# Minibinder edits against a Methanomicrobiales PIN domain protein

The target was a PIN domain protein from Methanomicrobiales.

Target sequence: MSGGINVYLIDTNIFLEYILKRQHVREVRDFFYRVDPALLHMTDFSLHTLGVIYLREQKAGDFLTFINEDILASGIRILSLDPDNFAKIAEVSTRFHLDFDDAYQYTIADLNNLTIVSYDRDFDRTEKGRREPQDLLT

Starting binder sequence: VLEEVRRLARRFRRHVRRAKEFAEEDKEAGVDEEEAEEERKELIGFQFRLFMKRVEELVEENGVENDEEIKALMEEMKEILENA

The predicted pose of the binder on its target:
Amino acid sequence: MSGGINVYLIDTNIFLEYILKRQHVREVRDFFYRVDPALLHMTDFSLHTLGVIYLREQKAGDFLTFINEDILASGIRILSLDPDNFAKIAEVSTRFHLDFDDAYQYTIADLNNLTIVSYDRDFDRTEKGRREPQDLLT
Amino acid sequence: VLEEVRRLARRFRRHVRRAKEFAEEDKEAGVDEEEAEEERKELIGFQFRLFMKRVEELVEENGVENDEEIKALMEEMKEILENA
């Protein structure tokens, strides 16, 4: 079922590769510059984590630019989990042996039928699995 | 709508600046100069097409195809593309 529009949940570590210029920074850069932001989703958890890191690195201006230009203007969507679905986090965590943070991300991706983009191999234990940026650039 | 277009224009300018920075970083890391410059132009071209697509959708959705300030912004971004 590979037809139609591919829509993605971008895990926190993808953004961190770019921000902190880690090992995979170049392929993450290419991914973000070659994919329409309207196809991208992230969680409120990831946004919170990015905010903490941006301020710690004394880059608050870059965080404001991200909010104003990439989220508000360009269409990256922020998803959160309705409290009625928080019990699913525990179920997902137990079922796939994921920590709370990964189970939160997975639960949102599953409820919204999103492809998970992540370097975290823990998602390989799940039914959805994961893709890496290089897999999506072909 | 005009403020949304202004944000999109700022995003495009930011991406042009960053693509130039990436090309310089890649050259310093040993990437062939012609290859780095071709990549820069391709990234900027893609981002310009996204800018235009989104602006055209906004003006059509809001019936403001003839707004002179929006037209001026689109021309400004086109000039930036041509000089990038």
């Amino acid at each position: 079922m590979s037809g139609g529009i591919n829509v993605y949940l971008i895990d926190t570590n993808i953004f961190l590769e770019y921000i902190l210029k880690r090992q995979h920074v170049r392929e993450v850069r290419d991914f973000f510059y070659r994919v329409d932001p309207a196809l991208l989703h992230m969680t409120d958890f990831s946004l919170h984590t990015l905010g903490v890191i941006y301020l710690r690195e004394q880059k608050a201006g870059d965080f404001l630019t991200f909010i104003n230009e990439d989220i508000l203007a360009s269409g990256i969507r922020i998803l959160s989990l309705d409290p009625d679905n928080f019990a699913k986090i525990a179920e997902v965590s137990t079922r796939f042996h994921l920590d709370f943070d990964d189970a939160y991300q997975y639960t949102i991706a599953d409820l919204n039928n999103l492809t998970i983009v992540s370097y975290d191999r823990d998602f390989d234990r799940t039914e959805k699995g994961r893709r890496e940026p290089q897999d999506l650039l072909t | 709508v005009l403020e949304e277009v202004r944000r999109l224009a700022r995003r495009f300018r930011r991406h042009v600046r960053r693509a130039k920075e990436f090309a310089e970083e890649d050259k310093e890391a040993g990437v062939d100069e012609e290859e780095a410059e071709e990549e820069r132009k391709e990234l900027i071209g893609f981002q310009f097409r996204l800018f235009m697509k989104r602006v055209e959708e906004l003006v059509e959705e809001n019936g403001v195809e003839n707004d002179e300030e929006i037209k001026a912004l689109m021309e400004e971004m086109k000039e930036i593309l041509e000089n990038a």

All structures here were predicted, and every verdict on binding was computed from their interfaces rather than measured.

## R7A, R11L and L43Q

With R7A, R11L and L43Q, the binder was about as likely to bind as the starting design, by the model. On helix 1, A7 lost a marginal contact, while L11 gave up a salt bridge to target D70 and a hydrogen bond to target S74 and rested against target A73. On helix 2, Q43 stayed against target Y33 and exchanged packing with target R34 for a hydrogen bond to target D30. Gains and losses may have cancelled. The starting design remained the incumbent.

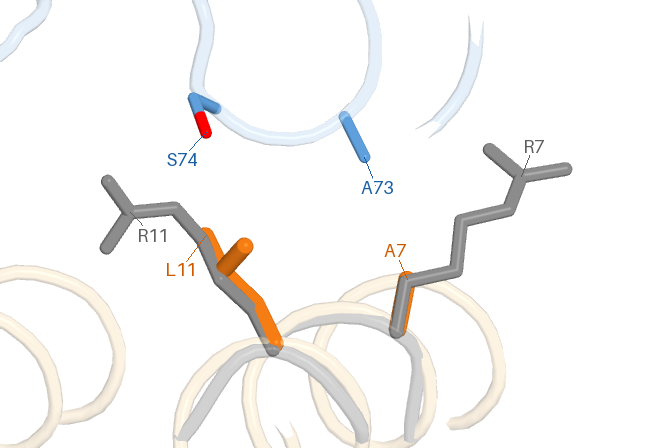
R11L and R7A near target A73 and S74, with the old binder laid onto the new pose, old side chains gray, new ones orange and target residues blue. Here and below, any dashes link polar atoms that lie close in one sampled model; the discussion ignores those that don't recur across predictions.

## F22W

F22W made binding less likely in the model. Binder F22, on helix 1, had nestled against target Y18, R29 and Y33. The larger indole may have fitted poorly in this version of the interface, but the mutant could not be placed reliably, so the cause was uncertain. The edit was dropped.

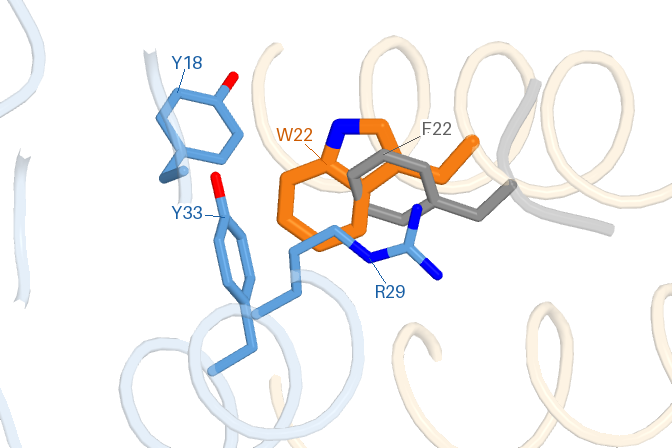
F22W with target Y18, R29 and Y33.

## R11E, L43N and R54K

The model rated the R11E, L43N and R54K mutant less likely to bind and found no dependable placement for it. R11E put a negative charge beside target E69 and D70, and L43N replaced a hydrophobic contact with target Y33 and R34 by a short amide. Either could have hurt, whereas binder R54 had only grazed target A73. None was kept.

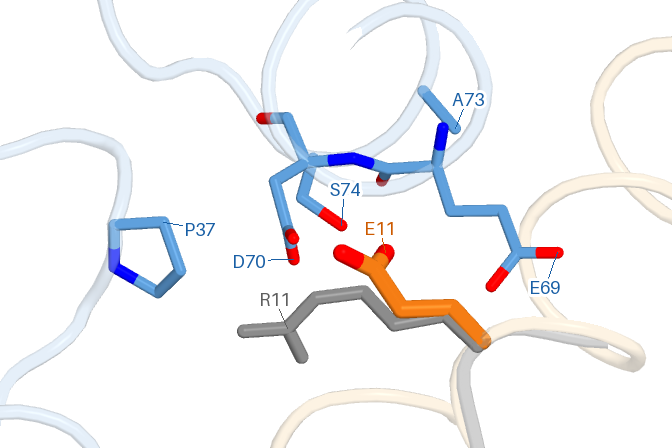
R11E laid onto the earlier pose, with target E69, D70 and S74.

## F46S

F46S gave a mutant more likely to bind, by the model. The helix 2 phenylalanine had lain against target Y33, R34 and V35, and the serine retained only R34. However, binder H15 gained a backbone hydrogen bond with target Y33, and binder L43 reached target R29. Removing the ring may have let the neighbouring residues settle better. This became the incumbent.

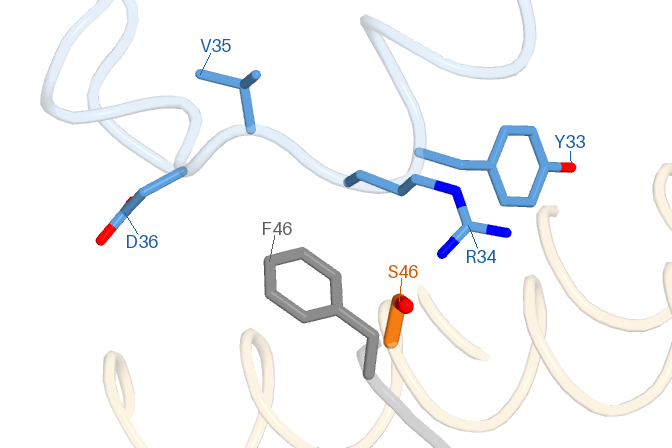
F46S beside target Y33, R34 and V35.

## R18A and Q47D

Together, R18A and Q47D left the binder far less likely to bind, by the model, with no trustworthy pose. Binder R18 had been only lightly engaged in the incumbent, but Q47 had leaned on target Y33 and hydrogen-bonded to its backbone. Aspartate is shorter and lacks the amide donor, making Q47D the likelier cause, though it was not tested alone. Both were discarded.

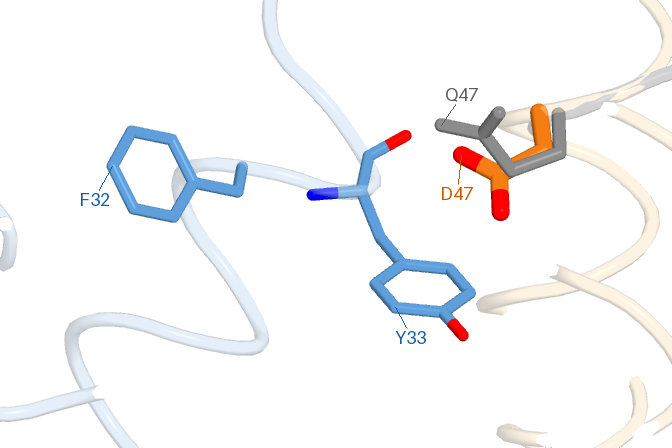
Q47D laid onto the earlier pose, with target F32 and Y33.

## K53L and R54E

The K53L and R54E mutant was also predicted to be far less likely to bind. On helix 2, K53 had formed a salt bridge with target D36, and R54 a hydrogen bond to the backbone of target A73. Leucine cannot pair with an acid, and glutamate cannot donate to a carbonyl. Losing both probably explained the lack of a credible pose, and the incumbent stood.

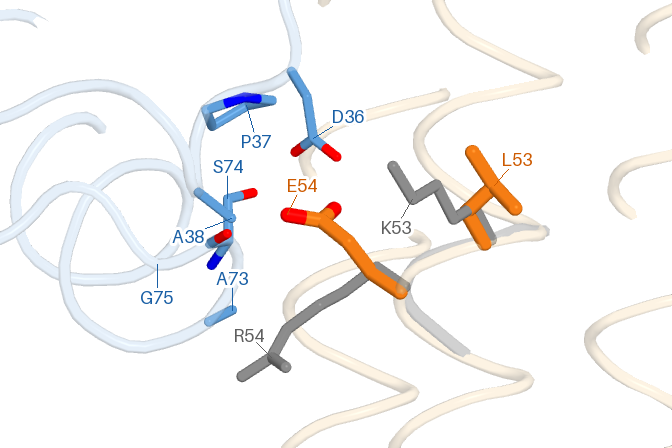
R54E and K53L laid onto the earlier pose, near target D36 and A73.

## L43Q

On its own, L43Q lowered the modelled likelihood of binding. Binder L43 had contacted target R29 and Y33, while glutamine held only Y33. Leucine's branched hydrocarbon probably suited the tyrosine ring and arginine stem better than an amide did, so it stayed.

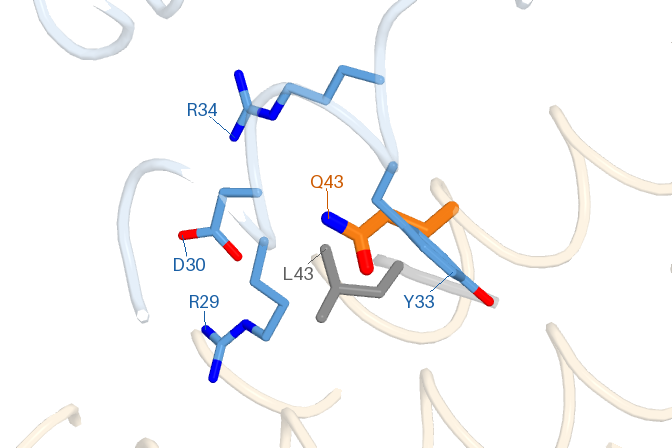
L43Q among target R29, D30, Y33 and R34.

## R7K, R11L and E33D

Binding became less likely, by the model, with R7K, R11L and E33D. K7 lost the contact with target A73, and L11 traded its polar bonds to target D70 and S74 for packing against A73 and S74. Binder position 33 made no lasting contact either way. Binder R18 picked up target Y18 and D70, but L8, R10 and R14 each lost a contact. No single edit could be blamed, and none was retained.

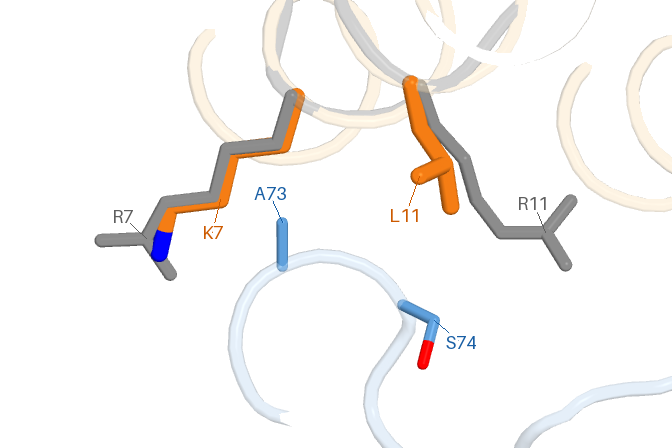
R11L and R7K near target A73 and S74, with the old binder laid onto the new pose.

## F22W with S46 in place

Added to the F46S incumbent, F22W made the binder far less likely to bind, by the model. The phenylalanine had again sat against target Y18, R29 and Y33, and the mutant again lacked a reliable pose. Shrinking binder position 46 was evidently not enough to accommodate the indole, and the edit was set aside.

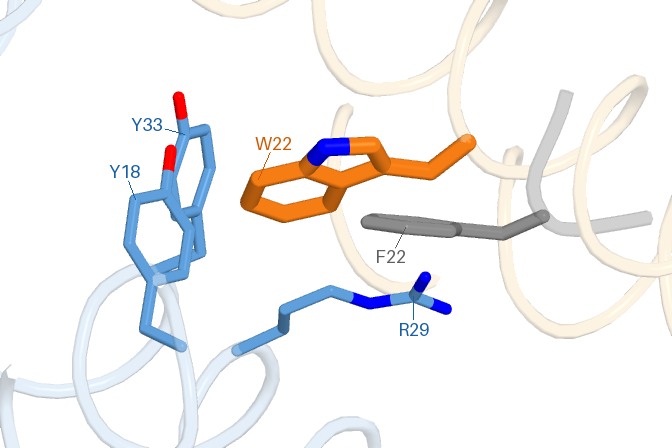
F22W beside target Y18, R29 and Y33.

## H15R, F22W and A29E

The combination of H15R, F22W and A29E came out more likely to bind in the model. R15 preserved the histidine's contacts with target Y33 and added a hydrogen bond to target S74. W22 lay against target Y18, R29 and Y33, and E29 formed a salt bridge with target K21 where alanine had made no stable contact.

The pose shifted, and binder R11 reached target P37. Since F22W alone had hurt, its partners may have produced a geometry that accepted the larger ring. All three edits entered the incumbent.

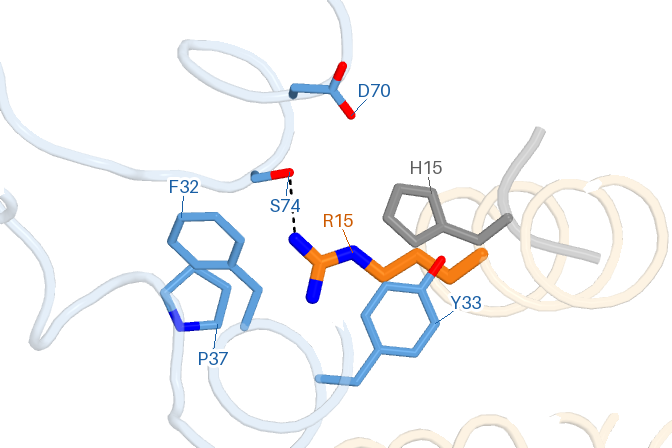
H15R with target Y33, D70 and S74.

## R18N and E39T

R18N and E39T raised the predicted likelihood of binding. Binder R18 had bonded to target Y18, E69 and D70, whereas the shorter N18 hydrogen-bonded to target Y33. T39 gave up a salt bridge with target R26 and only brushed target D30. The pose moved again, returning binder R7 and L8 to target A73. Better seating may have outweighed the lost salt bridges, and the pair was carried forward.

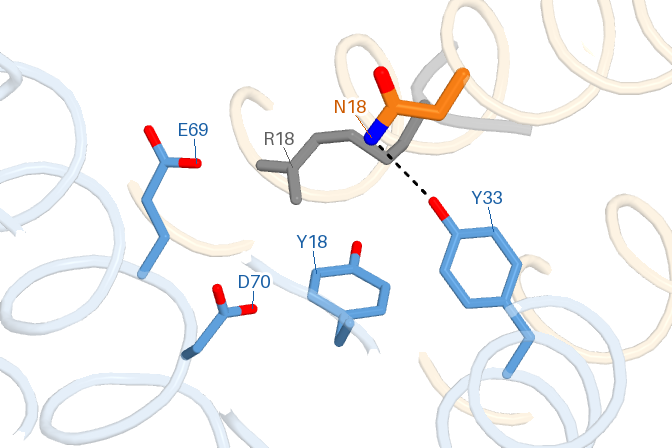
R18N with target Y18, Y33, E69 and D70.

## E29I and Q47Y

By the model, E29I with Q47Y was far less likely to bind, and its placement was unreliable. Isoleucine removed the salt bridge that binder E29 now made with target R26. Tyrosine put a bulky ring where binder Q47 had bonded to the backbone of target Y33. Either could have been responsible, and neither was kept.

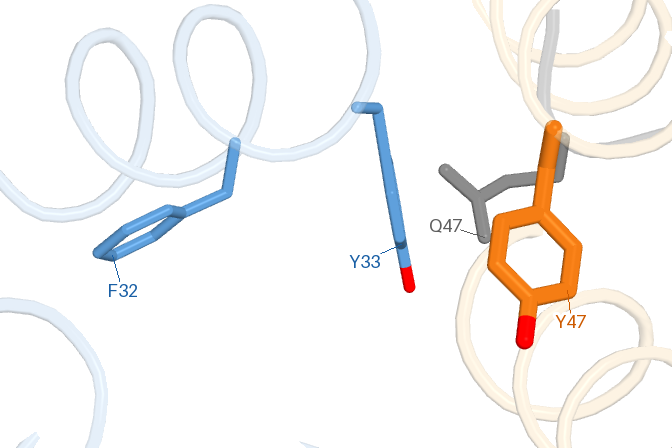
Q47Y beside target F32 and Y33.

## R11L

R11L alone left the modelled likelihood of binding essentially unchanged. Leucine stayed against target S74 but lost target E69 and the salt bridge to D70. Binder L8, R14 and R15 also shed contacts, while L50 gained target P37. The R11 salt bridge therefore seemed dispensable here, perhaps because other arginines served the same acidic patch. The incumbent kept R11.

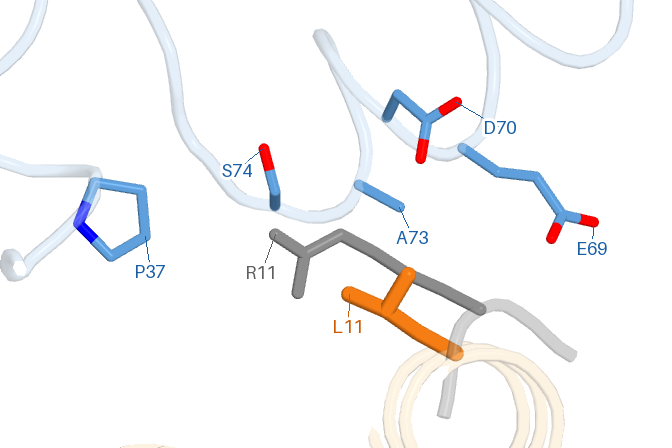
R11L near target E69, D70 and S74.

## R10T and L50K

A mutant carrying R10T and L50K was far less likely to bind, by the model. Binder position 10 only skimmed target E69 before and after. L50 had rested on target D36, while K50 contacted target P37 and hydrogen-bonded to the backbone of target Y33 and R34. Binder R14 lost its salt bridge to target D70. Confining a charged lysine there may have cost more than its new bonds repaid. Both edits were dropped.

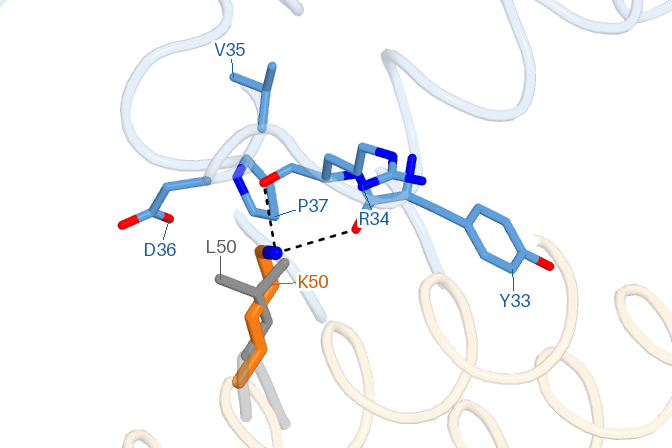
L50K along target Y33, R34, D36 and P37.

## R7Q, R15A and D26H

The model judged R7Q, R15A and D26H together far less likely to bind and could not dock the mutant convincingly. Binder R15 had tied together the target's F32 backbone, Y33 and D70, which alanine could not span. D26H removed an acid paired with target R26, and R7Q altered a contact with target A73. The lost polar bonds probably mattered most. The incumbent was unchanged.

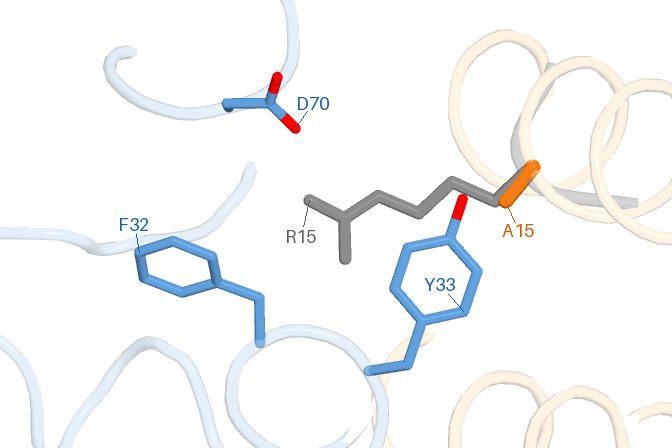
R15A laid onto the earlier pose, with target F32, Y33 and D70.

## R10E

After R10E, the binder was no more or less likely to bind, by the model. Both side chains lay at the fringe of target E69, which probably explained why charge reversal was tolerated. Binder R14 lost target D70, while R7 gained target N68 and R11 bonded to target S74. This tolerance pointed to L50K as the more damaging edit in the earlier pair. R10 was retained.

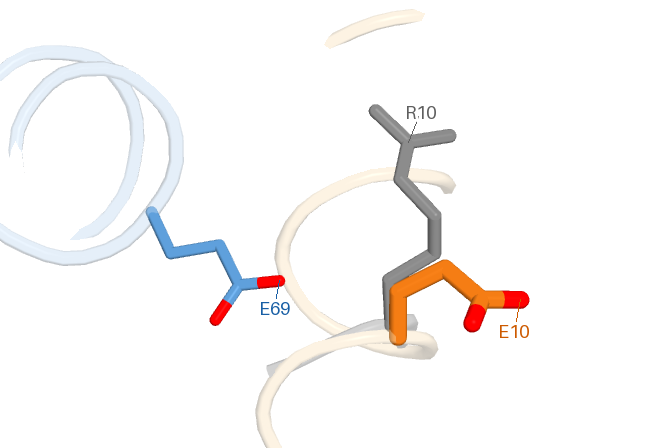
R10E next to target E69.

## R11Y, E42Y and Q47Y

R11Y, E42Y and Q47Y made predicted binding far less likely, leaving no dependable pose. The tyrosines replaced binder R11's salt bridge to target D70, E42's to target R34, and Q47's hydrogen bond to the target Y33 backbone. Every mutant that changed Q47 fared badly, though always with other edits present. These three were discarded.

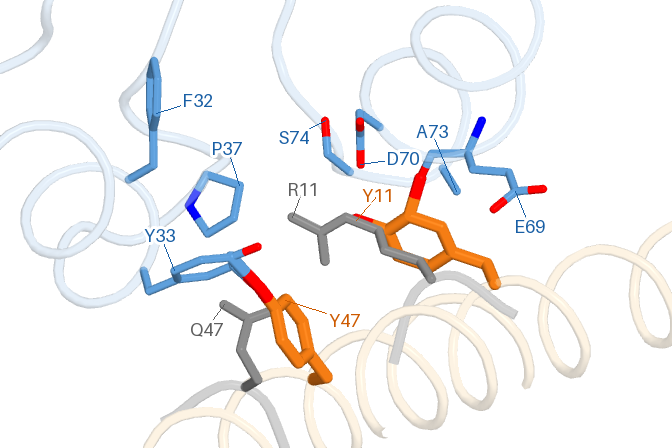
R11Y and Q47Y with target Y33, E69, D70 and S74.

## R7A and R40M

With R7A and R40M, the model found the binder more likely to bind. R7 had lain against target A73, whereas alanine only grazed target N68, E69 and A73. Binder position 40, on helix 2, had no persistent target contact in either form. The contacts did not explain the gain. Both edits were kept.

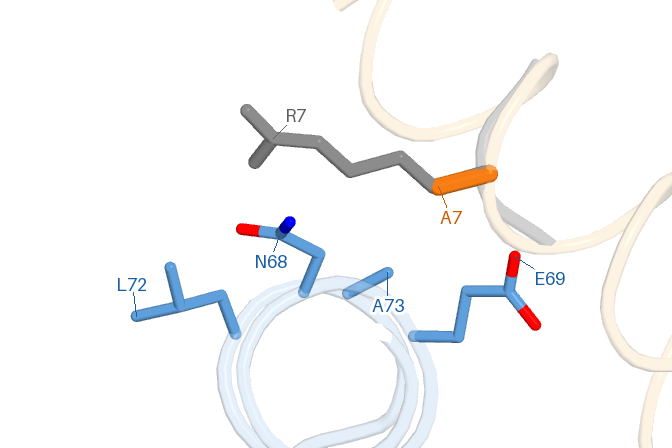
R7A near target N68, E69 and A73.

## What the predictions favored

That last mutant was the best overall, carrying R7A, H15R, R18N, F22W, A29E, E39T, R40M and F46S. Its predicted interface was confident, and by the model it was far more likely to bind than the starting design.

Final binder sequence: VLEEVRALARRFRRRVRNAKEWAEEDKEEGVDEEEAEETMKELIGSQFRLFMKRVEELVEENGVENDEEIKALMEEMKEILENA

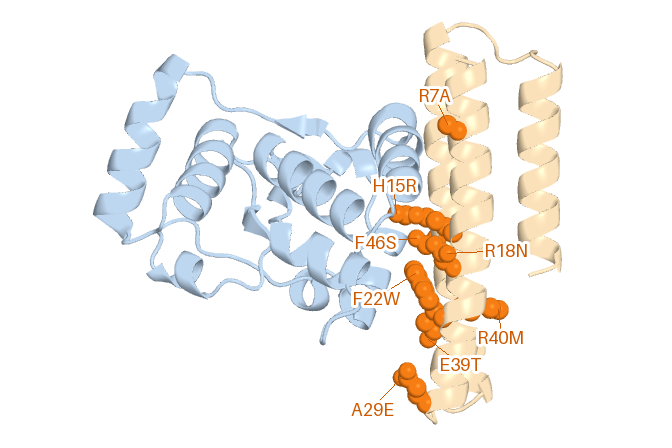
The final complex, with the target pale blue, the binder pale orange and side chains that differ from the start as orange spheres.

The predictions favored a binder built around target Y33. Binder R15, W22 and L43 supplied packing surface, while N18, S46 and Q47 hydrogen-bonded to the tyrosine or its backbone. Position 46 did better with a small side chain, 43 with leucine, and 22 with an aromatic ring, though tryptophan worked only alongside H15R and A29E.

Around this centre, the favored design matched the target's charges. Binder R14 and R15 served the acidic patch at target E69 and D70, while binder E25, D26, E29 and E42 met target R26, R29 and R34. Binder L50 and K53 covered target D36, and R54 bonded to the backbone of target A73. Binder positions 10 and 11 were more forgiving, accepting glutamate and leucine respectively.

The changes to avoid, mostly inferred from combined edits, were replacing Q47, putting lysine at 50, truncating R15, and removing the charges that paired with target R26, R34 or D36 through binder positions 26, 29, 42 and 53.